# Designing a minibinder for an XRE family transcriptional regulator

The target is an XRE family transcriptional regulator from Bacillota, or possibly one domain of it. Proteins of this family typically recognize DNA through a helix-turn-helix motif.

Target sequence: MNRLKELRKKKGLTQVKVQIETGIDQADYSKMEHGKRYPTTEQAKELSFLFETSLDYIYGITDDPTPYPRSKNAVPKKKRKDSEPKI

The site is a largely helical, polar surface. On the target, it takes in K5, R8 and K9 near the N-terminus, then T14, Q15 and V16, and further along Q26, A27, S30, K31, E33, H34 and K36. T14 and K36 lie in loops, and the rest in helices.

The binder has 72 residues and starts as: SLKNLSKAQYAKIFKRSLKELAKQSESKELMVNDLYEDPKLMQEAIDMYAKAMKEGGKSPMEVALIVLQMVV

Backbone model:
Amino acid sequence: MNRLKELRKKKGLTQVKVQIETGIDQADYSKMEHGKRYPTTEQAKELSFLFETSLDYIYGITDDPTPYPRSKNAVPKKKRKDSEPKI
Amino acid sequence: SLKNLSKAQYAKIFKRSLKELAKQSESKELMVNDLYEDPKLMQEAIDMYAKAMKEGGKSPMEVALIVLQMVV
Repeated sequence: MNRLKELRKKKGLTQVKVQIETGIDQADYSKMEHGKRYPTTEQAKELSFLFETSLDYIYGITDDPTPYPRSKNAVPKKKRKDSEPKI
Repeated sequence: SLKNLSKAQYAKIFKRSLKELAKQSESKELMVNDLYEDPKLMQEAIDMYAKAMKEGGKSPMEVALIVLQMVV
């Protein structure tokens, strides 16, 4: 089961906004929502950050959308490259 | 002129443009299908299309793609 469309709509996001927030190409993301492509490990992590949920929820392993406690080192890709304020 | 059409006429042109966009790629076909599956979203898209077409300056196909990307 692919929950990405449900999660995106719940957040009020378009697919282009998902691209802006995660770096995932919009055309690839559209295919992921339809089960025609699987996210890479890194893409799945970015989606879990954006949608504030677990990988297990995204992949349909649980019906509980509540995220698991995160490691201190689990940071979105955007924050890893720009850890200091932008100038 | 394409600036003085009814909402129904804009809807017809929009849907014709969506059919052509769906032929261009699988991802566009999927986005068009998503729009047809959601009547409220389709109505919102038609309203946006009509507004943008009345502003002028872009072809029907250009405006349709912009609207599709803005709502899906």

Every structure and every gain or loss in binding described here comes from computation, with nothing measured. Each design is built on the baseline, the best sequence so far, and compared with it. The starting binder cannot be placed reliably on the target, so we begin without contacts to reason from.

## Design 1: D34N

D34N turns an aspartate in the binder's second helix into its neutral amide. Computed binding goes down. Neither sequence docks convincingly, so the loss cannot be traced to a particular interaction, and the aspartate stays.

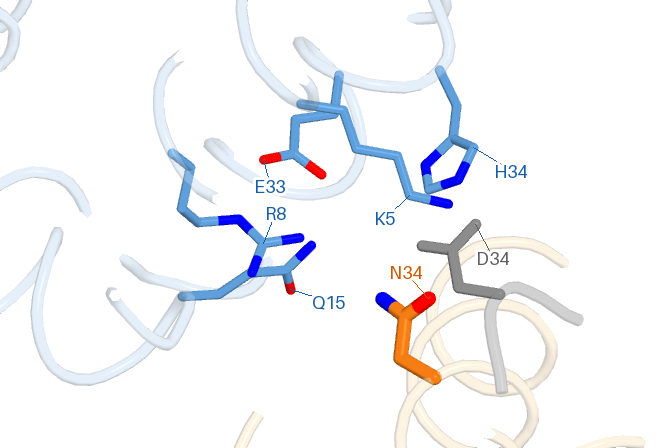
D34N near target K5, R8, Q15, E33 and H34, with the old side chain in gray, the new one in orange and target residues in blue. Each close-up shows one of several predicted models, with close polar atoms joined by dashes; the text goes by what most predictions agree on, which may be fewer bonds.

## Design 2: E26F/S27L

Two polar neighbors in helix 2, neither with a known partner, become hydrophobic. By the model, this binder is less likely to bind. Its position remains uncertain, so the extra nonpolar surface finds no identifiable use.

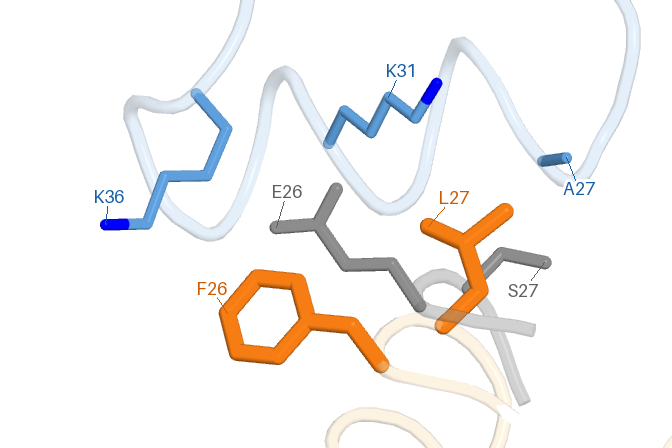
E26F and S27L, with target A27, K31 and K36.

## Design 3: L30W/V72Q

L30W puts a large aromatic ring in helix 2, while V72Q makes the C-terminal residue polar. Computed binding falls. With no dependable complex before or after, we cannot say which mutation is responsible.

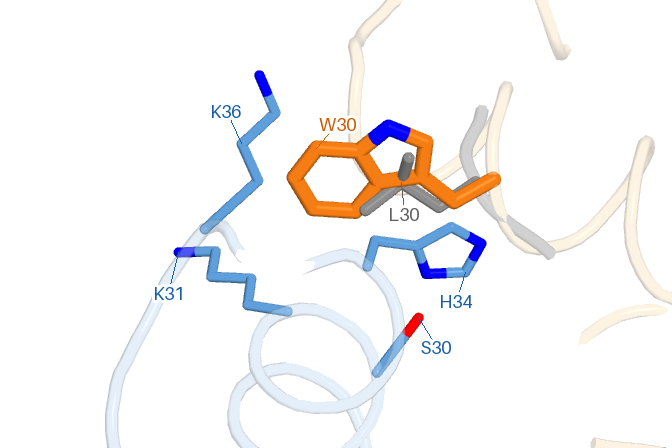
L30W beside target S30, K31, H34 and K36.

## Design 4: E26Q/D34W

Both mutations remove an acid from helix 2, one for an amide and the other for tryptophan. The model makes binding less likely than for the starting sequence, and the binder still has no settled place on the target.

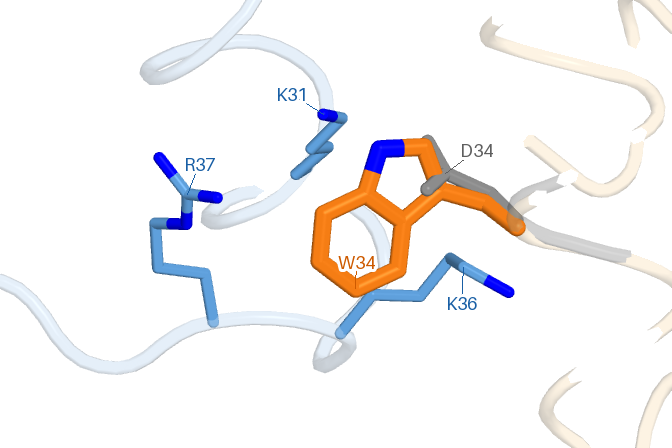
D34W with target K31, K36 and R37, the old binder superimposed on the new pose.

## Design 5: E26R/L30Q

E26R reverses a charge in helix 2, and L30Q replaces a leucine one turn away with a polar residue. Computed binding drops, and no trustworthy contacts emerge to explain why.

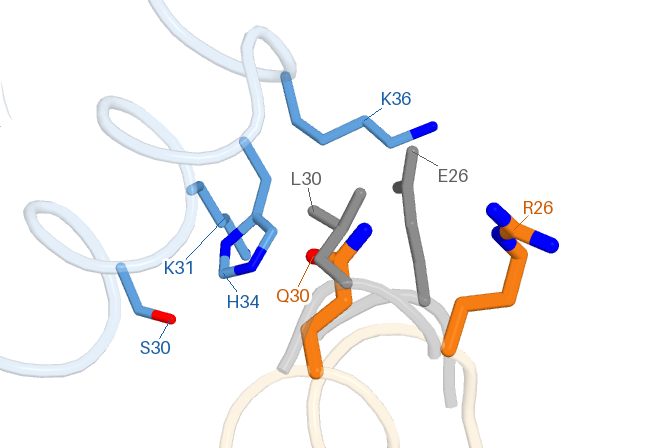
E26R and L30Q, with target S30, K31, H34 and K36.

## Design 6: L30Q/M31T/D38W/V71L

Two hydrophobic residues in helix 2 become polar, the loop aspartate at 38 becomes tryptophan, and a valine in helix 4 grows to leucine. The combination is less likely to bind, by the model. Docking is still unresolved, and the starting sequence remains the baseline.

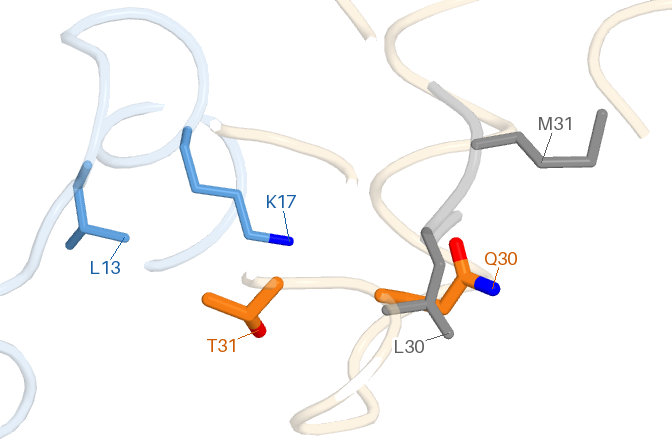
L30Q and M31T with target L13 and K17, the old binder overlaid on the new pose.

## Design 7: M31N

Here a single flexible, nonpolar methionine in helix 2 gives way to a short amide. Computed binding goes down. Asparagine is generally a poorer helix former, which could contribute, but there is no reliable interface to inspect.

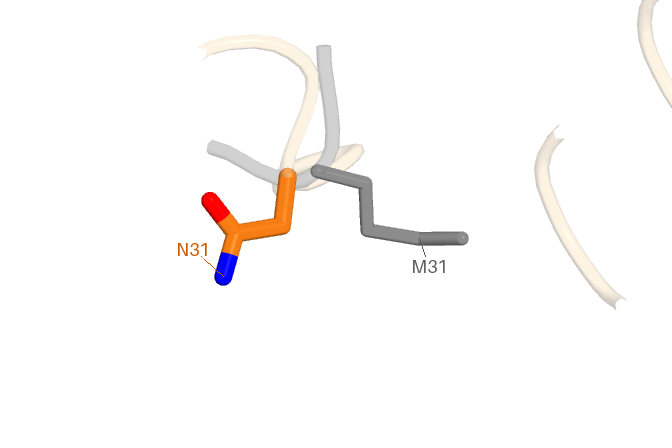
M31N, with the old binder superimposed on the new pose and no target residue near enough to draw.

## Design 8: S27A/Q69K

S27A removes a hydroxyl from helix 2, and Q69K adds a positive charge to helix 4. Neither old residue has an established contact. By the model, the binder is now far more likely to bind, and it takes up a well-defined position.

Binder A27 rests against target A27, while binder K69 makes a backbone hydrogen bond with target Q26. Alanine favors helices and suits a close approach to another methyl group, which may help seat helix 2. The two mutations arrive together, however, so neither can claim the gain. Both enter the baseline.

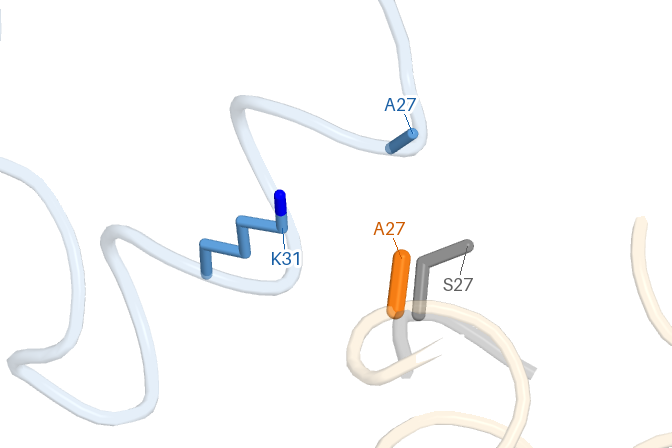
S27A beside target A27 and K31.

## Design 9: K28N

Binder K28, in helix 2, has no persistent partner on the target. With asparagine in its place, computed binding goes up. N28 has no lasting contact either, so the contacts do not explain the gain. Shedding a positive charge near a lysine-rich surface is one possible reason. K28N is carried forward.

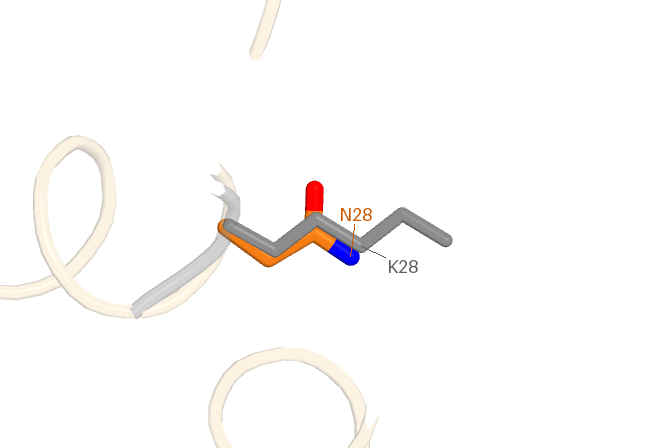
K28N, with no target residue within drawing distance.

## Design 10: L30E/M31K

Binder L30 lies against target K31 and H34, and binder M31 against target Q26 and S30. Both now become charged. Computed binding falls sharply, and the docking becomes unreliable.

Glutamate might seem a natural partner for target K31, but a lysine also offers a long hydrocarbon stem, and a histidine a flat ring. The likely problem is that charged groups are costly to bury where nonpolar side chains had fitted. The pair is discarded.

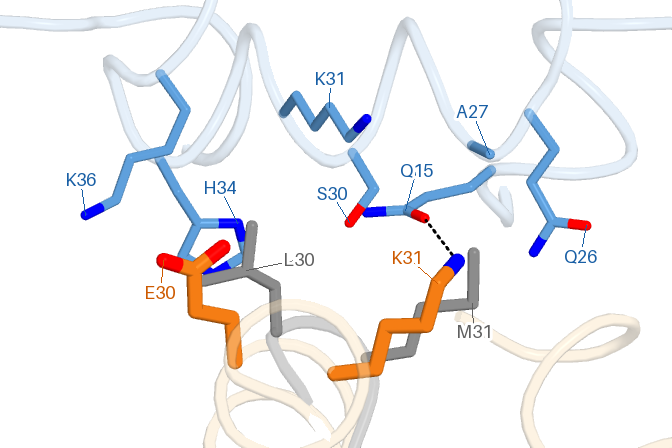
L30E and M31K among target Q26, A27, S30, K31 and H34.

## Design 11: A27W/M31Y/M70L/V72T

Aromatic rings replace binder A27, which meets target A27, and binder M31, which meets target Q26 and S30. M70L alters a residue that only grazes target T14 and V16. V72T adds a hydroxyl to the terminal residue, which leans on target Q15 and shares a backbone-to-backbone hydrogen bond with it.

The model finds this design much less likely to bind and can no longer place it. Crowding by the two rings is plausible, especially where tryptophan replaces alanine, though none of the four mutations is isolated.

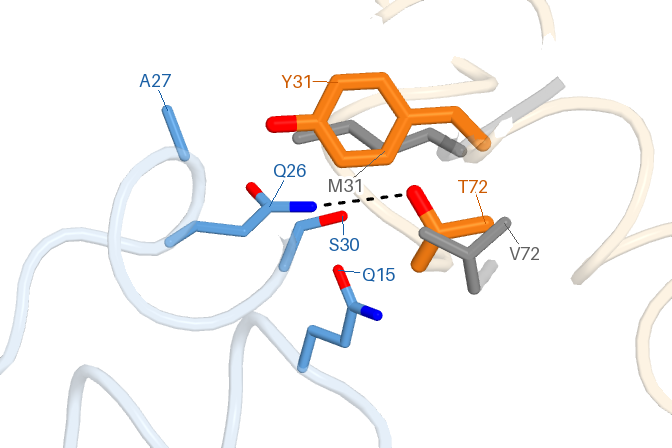
M31Y and V72T, with target Q15, Q26, A27 and S30.

## Design 12: E37R/M70E

E37R reverses the charge of a helix 2 residue that forms a salt bridge with target K5. M70E puts an acid at the glancing contact with target T14 and V16. Computed binding drops steeply, and the defined pose is lost. Arginine would be expected to repel target K5, although a charge beside target V16 could also be costly.

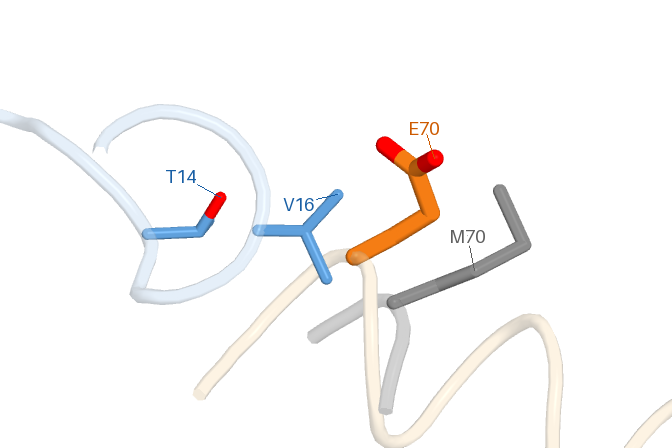
M70E next to target T14 and V16.

## Design 13: F14L/L41E/Y49F/V63A

F14L in helix 1 and V63A in helix 4 shrink hydrophobic side chains. In helix 3, L41E adds an acid and Y49F removes a hydroxyl. None of the old residues consistently touches the target. The result is more likely to bind, by the model.

Binder E41 forms a salt bridge with target K9, and the unchanged binder D38 now does too. Binder M31 loses its contact with target S30, while L14, F49 and A63 stay out of the interface. The pairing around K9 is the most visible explanation, but the other mutations may act through the binder's own fold. All four join the baseline.

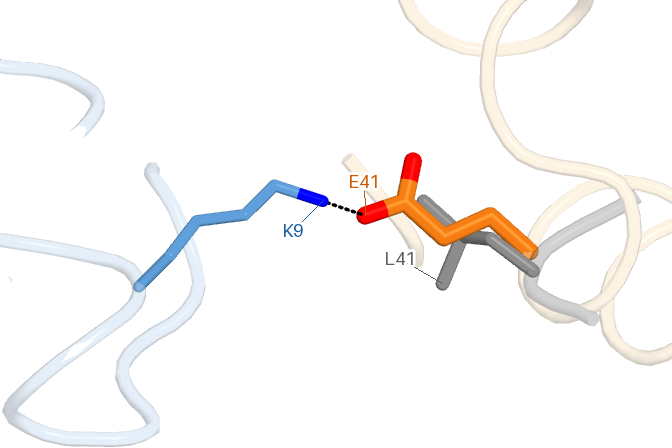
L41E and target K9.

## Design 14: L30Q/D34E/D38Q/K69N

L30Q makes the residue against target K31 and H34 polar. D34E lengthens an aspartate that bridges to target K5 and hydrogen-bonds to target H34, while sitting near the similarly charged target E33. D38Q neutralizes a partner of target K9, and K69N shortens the residue that lies along target Q26 and hydrogen-bonds to it.

Computed binding goes down a long way, leaving no credible pose. With so much of the interface disturbed at once, we cannot tell whether glutamate alone would serve at 34.

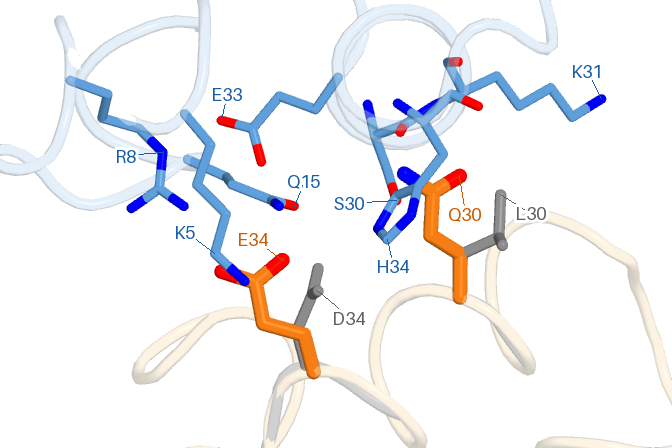
D34E and L30Q with target K5, S30, K31, E33 and H34, the variant overlaid on the earlier design's pose.

## Design 15: A27S/L30F/E41I/K69Y

A27S restores serine opposite target A27, and L30F sets a ring against target K31 and H34. E41I replaces an acid paired with target K9, while K69Y changes the residue at target Q26. By the model, binding becomes less likely, though the binder stays docked.

Binder S27 touches target A27 and K31, and F30 keeps the leucine's partners while also reaching target K36. Y69 preserves both interactions with target Q26, so these do not require lysine. Binder V72 gains a backbone hydrogen bond with target R8. However, the salt bridges from positions 38 and 41 to target K9 both disappear. That loss may outweigh the added contacts, and the baseline is unchanged.

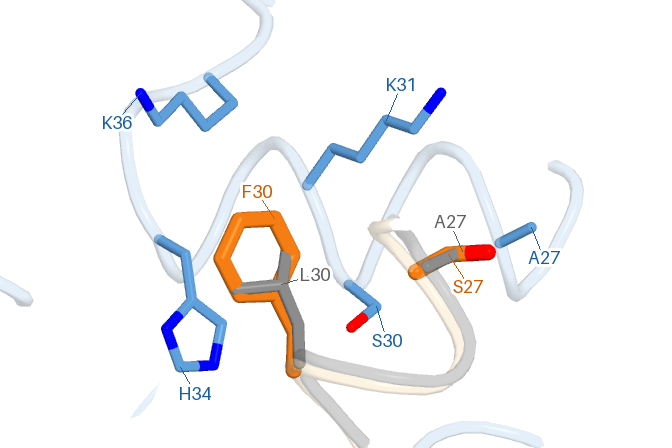
A27S and L30F, with target A27, S30, K31, H34 and K36.

## Design 16: L30N

This time only the leucine against target K31 and H34 changes, to an asparagine of similar size. Computed binding plunges, and the model loses track of where the binder sits. Position 30 therefore matters on its own. The amide probably covers the lysine stem and histidine ring poorly, and it may weaken the helix as well.

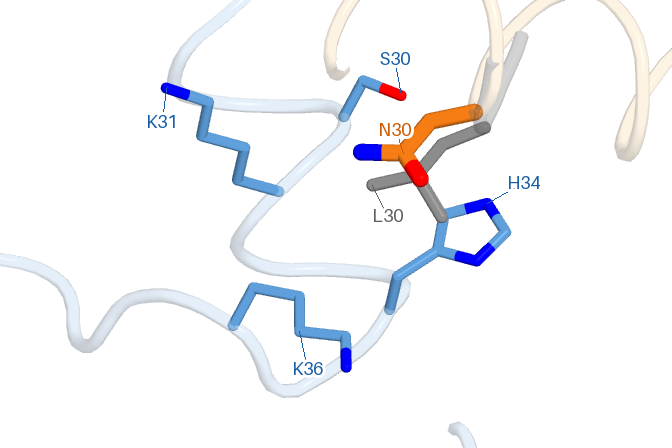
L30N facing target S30, K31, H34 and K36.

## Design 17: D34N

The mutation from design 1 returns, now in a binder where D34 has defined partners in target K5 and H34, with target E33 nearby. The model rates it far less likely to bind, and no dependable complex remains.

Asparagine keeps the shape, can still hydrogen-bond and should ease any repulsion from target E33, but it cannot form the salt bridge to K5. The negative charge appears to be worth much more than it costs.

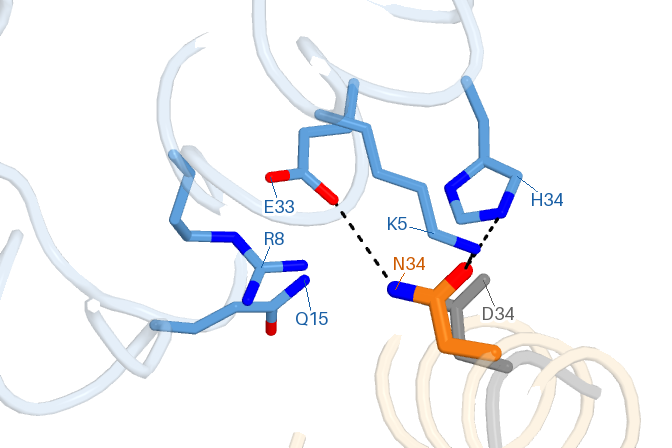
D34N surrounded by target K5, R8, Q15, E33 and H34.

## Design 18: L30K

L30K offers target K31 and H34 a long aliphatic chain with a charged tip in place of the branched leucine. Computed binding is much lower, and the pose is no longer secure. Repulsion from target K31 may contribute, but neutral asparagine also fares badly, so the loss of a fully nonpolar side chain is the likelier common cause.

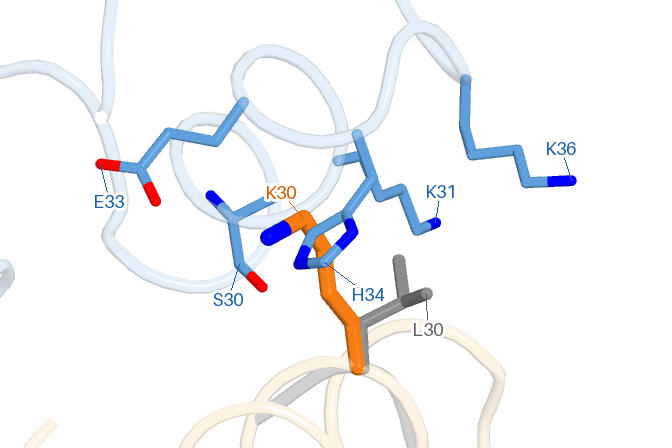
L30K with target S30, K31, E33, H34 and K36, the variant superimposed on the earlier design's pose.

## Design 19: A27E/L30Q/M31Q/K69H

A27E places an acid opposite target A27, and L30Q an amide against target K31 and H34. M31Q and K69H change the two residues lying on target Q26. By the model, the binder is far less likely to bind, and its placement becomes uncertain. Making the nonpolar face of helix 2 polar probably accounts for this, in line with the single mutations at 30, though the individual effects cannot be separated.

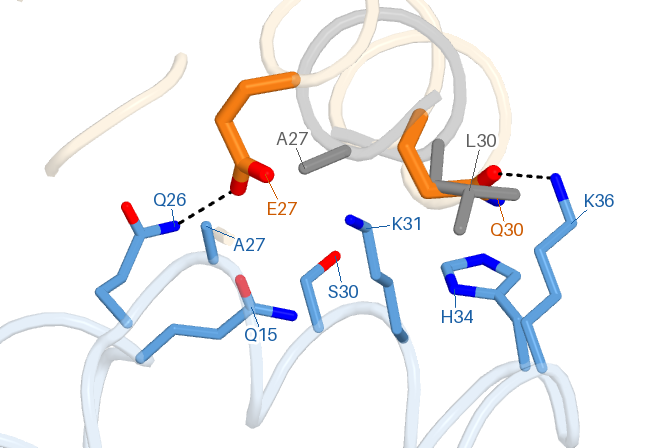
A27E and L30Q, with target Q26, A27, S30, K31 and H34.

## The best design

Design 13 is the best overall, carrying F14L/S27A/K28N/L41E/Y49F/V63A/Q69K. It has a confidently modelled interface and is predicted to be far more likely to bind than the starting sequence.

Final sequence: SLKNLSKAQYAKILKRSLKELAKQSEANELMVNDLYEDPKEMQEAIDMFAKAMKEGGKSPMEAALIVLKMVV

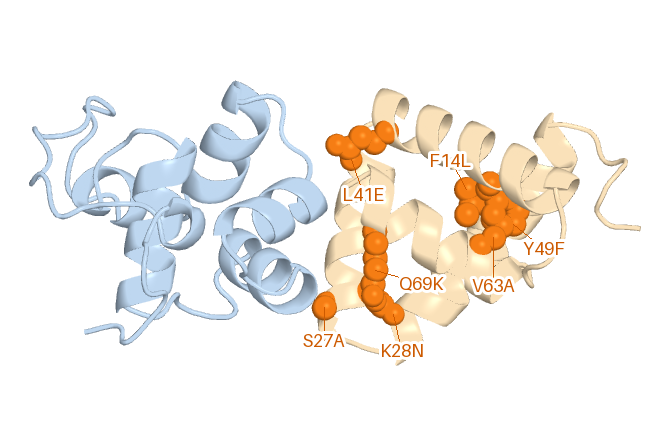
The final complex, with the target in pale blue, the binder in pale orange and side chains that differ from the start as orange spheres.

## What this target wants from a binder

The predictions favor a nonpolar patch on binder helix 2 next to a run of acids. Leucine at binder position 30 covers target K31 and H34, with a small alanine at 27 against target A27 and methionine at 31 against target Q26. Phenylalanine at 30 and serine at 27 can keep these contacts, but only in a design with lower computed binding.

Among the acids, binder D34 and E37 pair with target K5, D34 also hydrogen-bonds to target H34, and D38 and E41 pair with target K9. At the binder's C-terminal end, K69 and V72 hold target Q26 and Q15 through backbone hydrogen bonds and close packing. Tyrosine makes the same contacts at 69. Away from the interface, the model prefers asparagine to lysine at 28.

The clearest things to avoid are a polar or charged residue at 30 and loss of the charge at 34, since single mutations at each sharply reduce computed binding. Combined mutations also argue, less firmly, against bulky or charged residues at 27 and 31, and against giving up the acids at 37, 38 and 41.